# Reading binder substitutions against an ABM domain-containing protein

The target is an ABM domain-containing protein: MVIEFLKFKVTPELREKFIQKDAEIWTTALSGYPGFLSKEVWIEPNVPTEVVMIIRWATREQWKSIPTEQLDKIDAKFAQQMGKTYELIQSSEYQVRKFPQS

The starting minibinder: SAEALAERMMAETRALVEEIGRAASDDEAMQLYQQAMRIVNRGEELFGEEFSRRMAESKARLKEYRDALRDFPYQ

In silico complex, binder last:
């Protein structure tokens, strides 16, 4: 399992809109691809300018198999809704070595 | 006007495509590529095949940059 970590800087008045549009556009689109497991959106209560996204993929190959042309179309749709109100400030990949115990 | 908007979008895309060739880093090239593709996809949505046809050269150059740039982070 691979974790995609993203951190965005956002216009604070539009943070909730950013989260809402991300769910409607990005999460909806990605959930239709093989290997997508889950997506969580995190905020720090005292940092209104930042949003964290945690996306879980079954394999790196499945994550990276999504056609770039399709990703560009989804990105353009999202950017049209949000304008210049957000910026990606961190992107990291993590590999799971020890899973949570039930 | 619609025609004036389409002309500005095409001019902006062409300028971004030239900037990718002068980018100081892969990160800058990726950001410029993404900006250009956002305009192209929006213009195709608004103006359809005529926009695509007039942007064919720029799209071909953008495809070459895309093939050279890998692991671009998406949301």
């Amino acid at each position: 399992m691979v974790i995609e970590f993203l951190k965005f800087k956002v216009t604070p008045e539009l943070r909730e809109k950013f989260i809402q549009k991300d769910a409607e556009i990005w999460t909806t689109a990605l959930s239709g691809y093989p290997g997508f497991l889950s997506k969580e959106v995190w905020i720090e209560p005292n940092v209104p300018t930042e949003v964290v996204m945690i996306i879980r993929w079954a394999t790196r190959e499945q994550w990276k198999s999504i056609p770039t042309e399709q990703l560009d179309k989804i990105d353009a749709k999202f950017a049209q809704q949000m304008g210049k109100t957000y910026e990606l400030i961190q992107s990291s990949e993590y590999q799971v070595r020890k899973f949570p115990q039930s | 006007s619609a025609e004036a908007l389409a002309e500005r979008m095409m001019a902006e895309t062409r300028a971004l495509v030239e900037e990718i060739g002068r980018a100081a880093s892969d990160d800058e090239a990726m950001q410029l590529y993404q900006q250009a593709m956002r305009i192209v996809n929006r213009g195709e949505e608004l103006f359809g095949e005529e926009f695509s046809r007039r942007m064919a050269e720029s799209k071909a150059r953008l495809k070459e940059y895309r093939d050279a740039l890998r692991d671009f982070p998406y949301q």

All structures and changes in binding described here are computed predictions, and none has been checked by experiment.

## 1. What does Q75R do at the binder's tip?

Q75R is predicted to diminish binding sharply relative to the starting design, the first reference. Q75 ends the binder's tail loop, lying against target F8, W26, M53 and F78 and hydrogen-bonding to D22, W26 and K39. The longer, charged arginine may fit poorly in this setting, but the variant cannot be placed reliably.

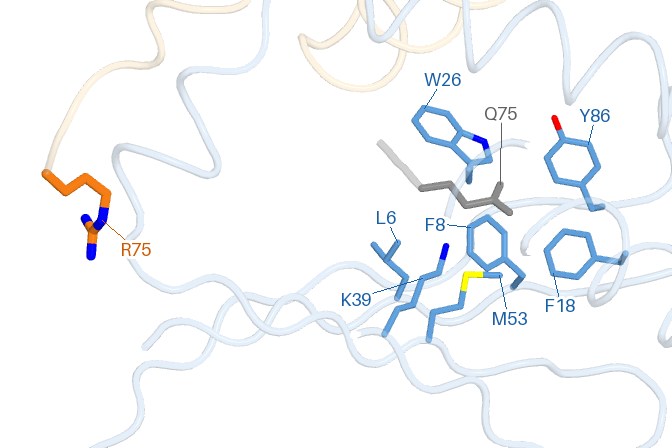
Q75R overlaid on the reference pose near target F8, W26, K39 and M53, with the old side chain gray, the new one orange and target residues blue. Each close-up shows one of several predicted models, with close polar atoms joined by dashes; the description keeps to bonds found in a majority of the models.

## 2. How does R66Q fare in the binder's third helix?

This substitution is predicted to diminish binding greatly. Binder R66 rests against target T68, and glutamine is shorter and uncharged. With no dependable structure for the variant, the cause remains open.

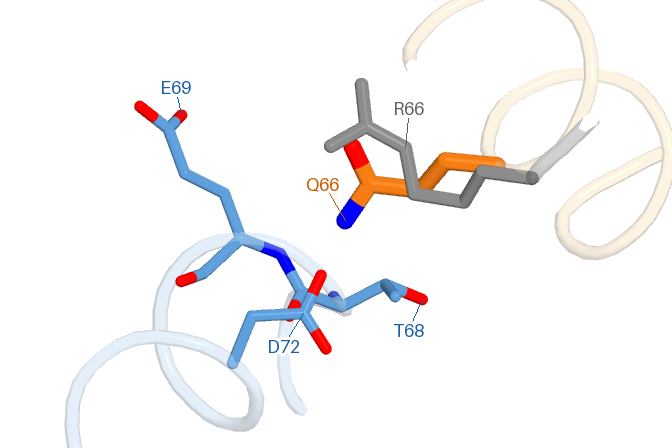
R66Q on the reference pose, beside target T68, E69 and D72.

## 3. What follows from adding a charge with N41D?

Predicted binding diminishes steeply. N41, in the binder's second helix, touches target K73 and A76. No clear pose emerges for the variant, though repulsion between aspartate and nearby target D72 is plausible.

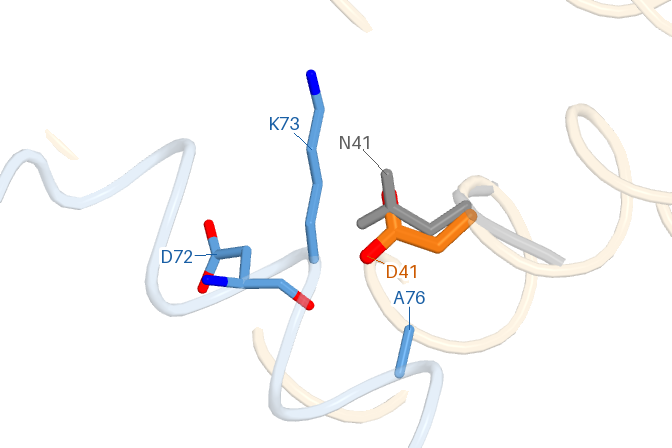
N41D on the reference pose, facing target D72, K73 and A76.

## 4. What about a hydrophobic residue there, N41I?

N41I is predicted to boost binding strongly, and this variant becomes the reference. Isoleucine keeps the contacts with target K73 and A76 and also reaches D72, suggesting a snug fit against the nonpolar parts of that helix. In the tail, binder Y74 gains contact with target D75, and binder Q75 settles against target D22.

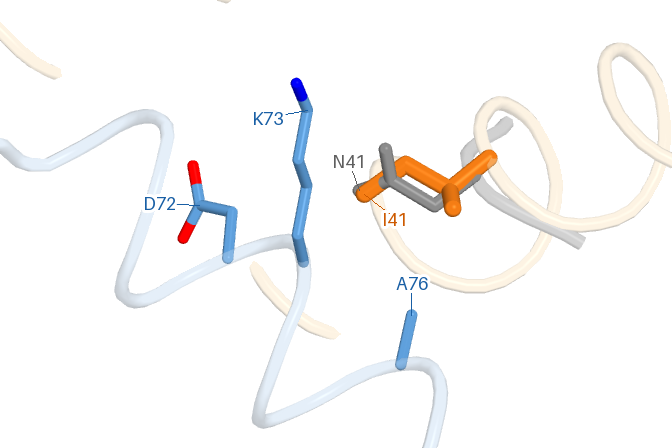
N41I with target D72, K73 and A76.

## 5. How does Q75R behave with I41 in place?

It is predicted to diminish binding. Arginine lies along target E4, L6 and F8, giving up glutamine's hydrogen bonds and its packing with W26, M53 and F78. Binder I41 also loses touch with target K73. The new contacts apparently do not repay these losses.

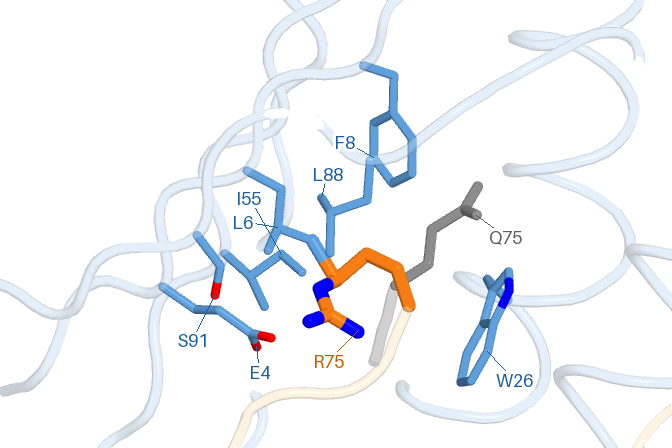
Q75R among target E4, L6, F8 and W26.

## 6. What happens with I41K?

Lysine is predicted to diminish binding severely. It replaces a compact hydrophobic group against target D72, K73 and A76 with a flexible, charged one. Proximity to target K73 may be unfavorable, although the variant's placement is too uncertain to tell.

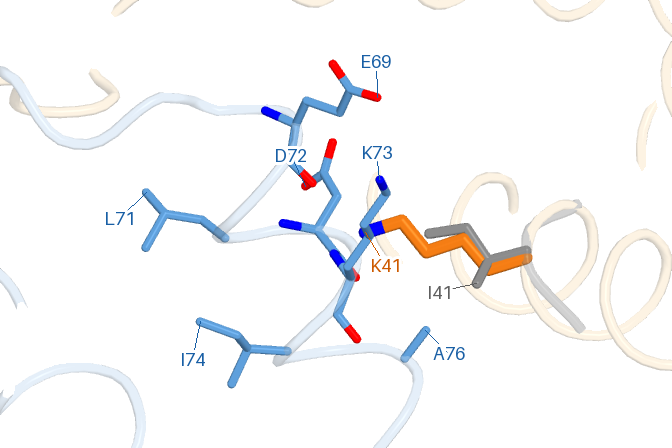
I41K on the reference pose, near target D72, K73 and A76.

## 7. What comes of removing a ring with Y74S?

Predicted binding stays about level, and the reference stands. Binder Y74 contacts target W26, L71, D72 and D75, whereas S74 touches target L30 and hydrogen-bonds to W63 and, through the backbone, E4. Neighboring tail residues also exchange contacts, so the loop may compensate by rearranging.

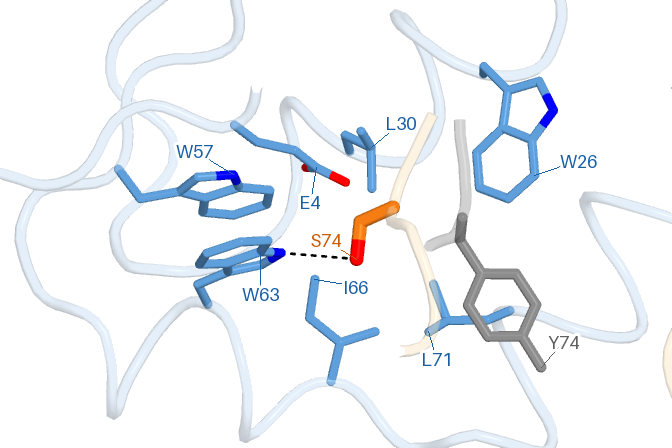
Y74S with target E4, W26, L30, W63 and L71.

## 8. What does R66Q do alongside I41?

Binding is predicted to be essentially unchanged, so R66 stays. Glutamine still touches target T68 but lacks arginine's hydrogen bond to it, while binder D71 gains a backbone hydrogen bond to target K64. The contrast with variant 2 suggests that I41 makes the interface more tolerant of this substitution.

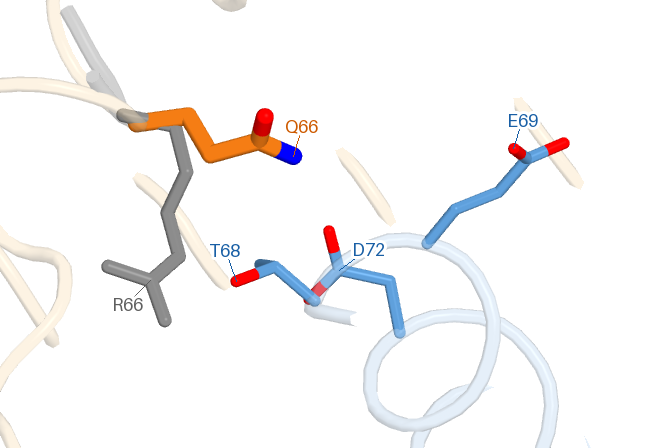
R66Q beside target T68, E69 and D72.

## 9. How does the interface respond to I41W?

I41W is predicted to diminish binding markedly. Tryptophan is hydrophobic, but its double ring may be too bulky for isoleucine's place against target D72, K73 and A76. There is no trustworthy pose to confirm this.

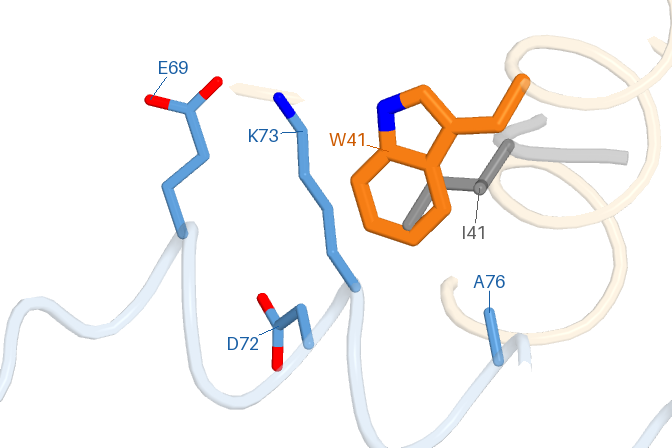
I41W near target E69, D72, K73 and A76.

## 10. And what of I41M?

Methionine is also predicted to diminish binding greatly. It meets the same target residues as isoleucine, D72, K73 and A76, so the contacts do not explain the result. Its flexible, unbranched chain may be more costly to hold in place.

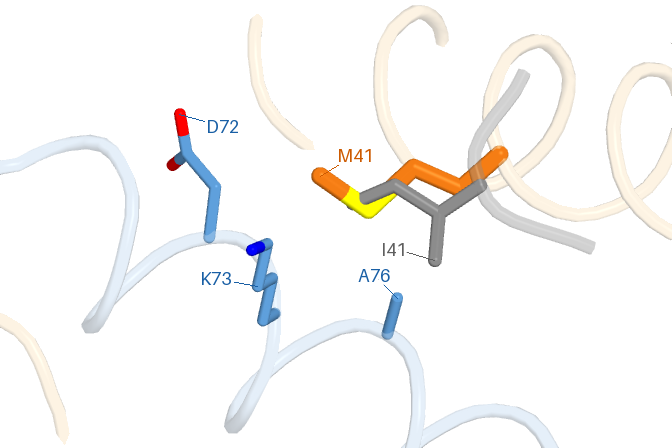
I41M facing target D72, K73 and A76.

## 11. What is the effect of R38V?

The substitution is expected to diminish binding heavily. R38, in the binder's second helix, forms a salt bridge with target D75 and lies across A76 and A79. Valine has neither the charge nor the reach, which probably matters, although its complex cannot be modelled with confidence.

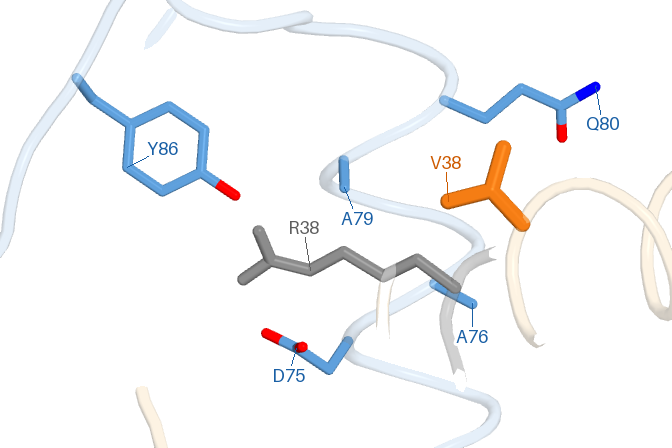
R38V with target D75, A76, A79 and Y86.

## 12. How does Y74H compare?

Histidine leaves predicted binding much as it was and is not carried forward. Of tyrosine's target partners it keeps L71, while adding W57, W63, I66 and a backbone hydrogen bond to E4. As with serine, the tail seems to find a comparable alternative arrangement.

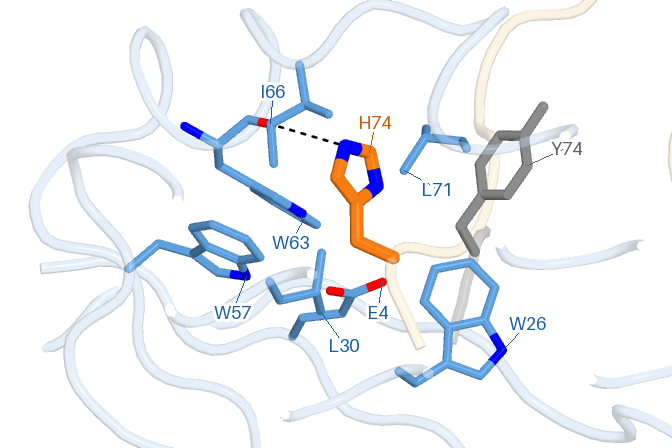
Y74H among target E4, W57, W63, I66 and L71.

## 13. What changes with I41V?

Binding is predicted to diminish sharply. Valine, just one carbon smaller, touches target A76 and K77 but no longer D72 or K73. Binder R38 and D71 lose their salt bridges, although binder R66 gains one with target D72. A small loss of bulk thus appears to shift the wider interface.

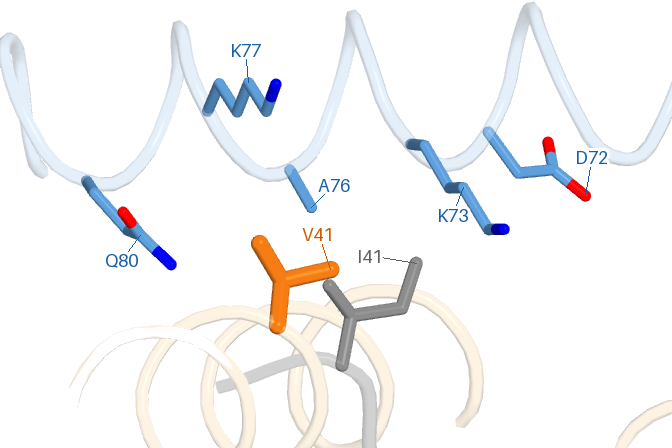
I41V beside target D72, K73, A76 and K77.

## 14. Where does I41T lead?

Threonine is predicted to diminish binding substantially. It retains target A76 but loses D72 and K73, and binder R42 no longer hydrogen-bonds to target Q80. Though branched like isoleucine, threonine is probably too short and polar for this spot.

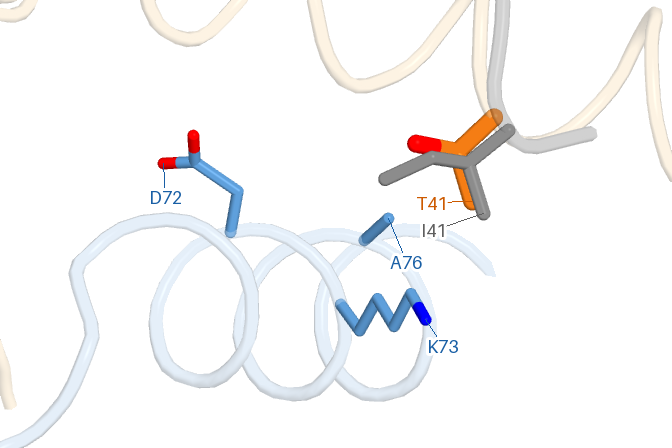
I41T with target D72, K73 and A76.

## 15. What does D71Q do in the tail?

D71Q diminishes predicted binding by a wide margin. Binder D71 forms a salt bridge with target R60 and touches K64. Neutral glutamine would forfeit the attraction to this basic patch, a likely explanation even though the variant has no reliable pose.

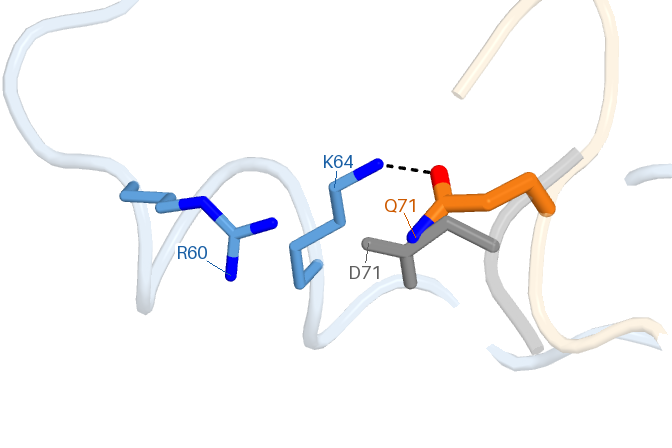
D71Q near target R60 and K64.

## 16. How does E45L turn out?

Leucine is predicted to diminish binding drastically. E45, in the binder's second helix, only grazes target Q80, and the variant cannot be positioned with confidence. Direct contacts do not account for so large an effect.

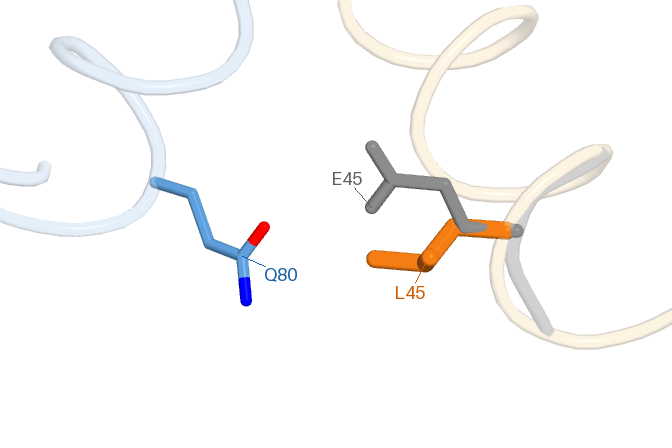
E45L on the reference pose, beside target Q80.

## 17. What results from D27L?

D27L is predicted to boost binding and joins I41 in the reference. D27, early in the binder's second helix, has no lasting target contact, whereas leucine meets L88 and I89 on a target strand. Binder Q31 also gains a hydrogen bond to the backbone of target L88. The added hydrophobic patch probably outweighs the contacts lost between binder R42 and target Q80 and between binder Y74 and target D75.

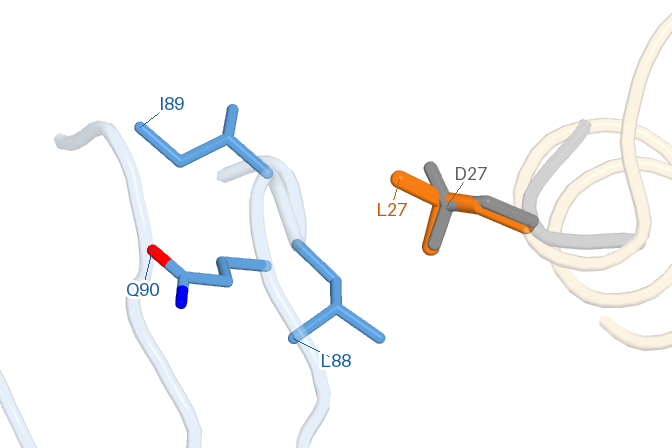
D27L near target L88, I89 and Q90, with the old binder overlaid on the new pose.

## 18. How does Q75R behave with both L27 and I41?

Here Q75R is predicted to boost binding, and it is kept. R75 gives up glutamine's hydrogen bonds, lies against target E4 and W26, and makes a backbone hydrogen bond to E4. Binder F72 and P73 gain backbone hydrogen bonds to target K64 and S91, respectively, while binder Y74 leaves target W26 and L71 and loses its hydrogen bond to D72. The rearranged tail may offset arginine's closeness to the like charge of target K39. Only D27L separates this variant from variant 5, so the value of R75 appears to depend on it.

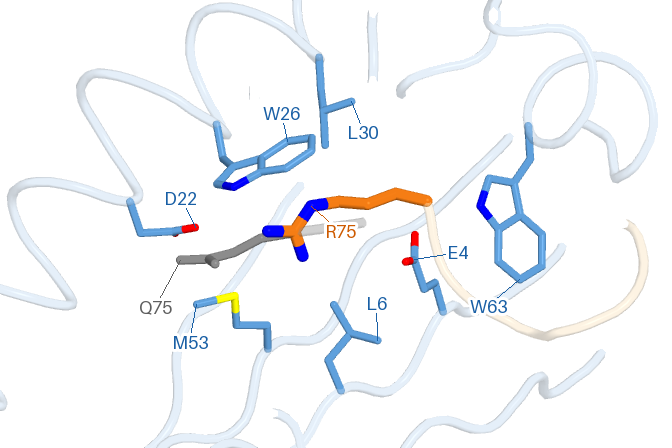
Q75R near target E4, D22, W26 and M53, with the old binder overlaid on the new pose.

## What does this target want from a binder?

The best design combines D27L, N41I and Q75R, and is predicted to bind far better than the start: SAEALAERMMAETRALVEEIGRAASDLEAMQLYQQAMRIVIRGEELFGEEFSRRMAESKARLKEYRDALRDFPYR

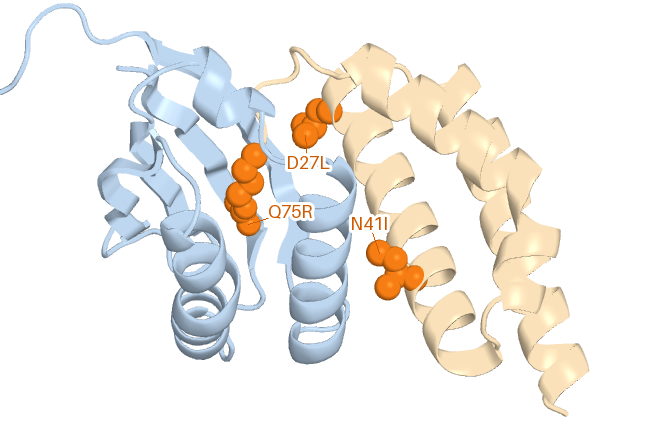
The final complex, with the target pale blue, the binder pale orange and side chains that differ from the start as orange spheres.

The predictions favor isoleucine at binder position 41, against target D72 and A76. Smaller, bulkier, more flexible, polar and charged alternatives all fare much worse. They also favor leucine at binder position 27, facing the hydrophobic target residues L88 and I89.

Complementary charges appear to carry much of the rest: binder R38 pairs with target D75, and binder D71 with target R60. The predictions argue against removing either charge, and against replacing binder E45 with leucine despite its marginal contact.

With I41 present, binder position 66 tolerates glutamine, and position 74 accepts serine or histidine, though these were tried only before L27 and R75 were added. At binder position 75, the predictions prefer glutamine without L27 and arginine with it, so a tail residue is best judged together with the rest of the interface.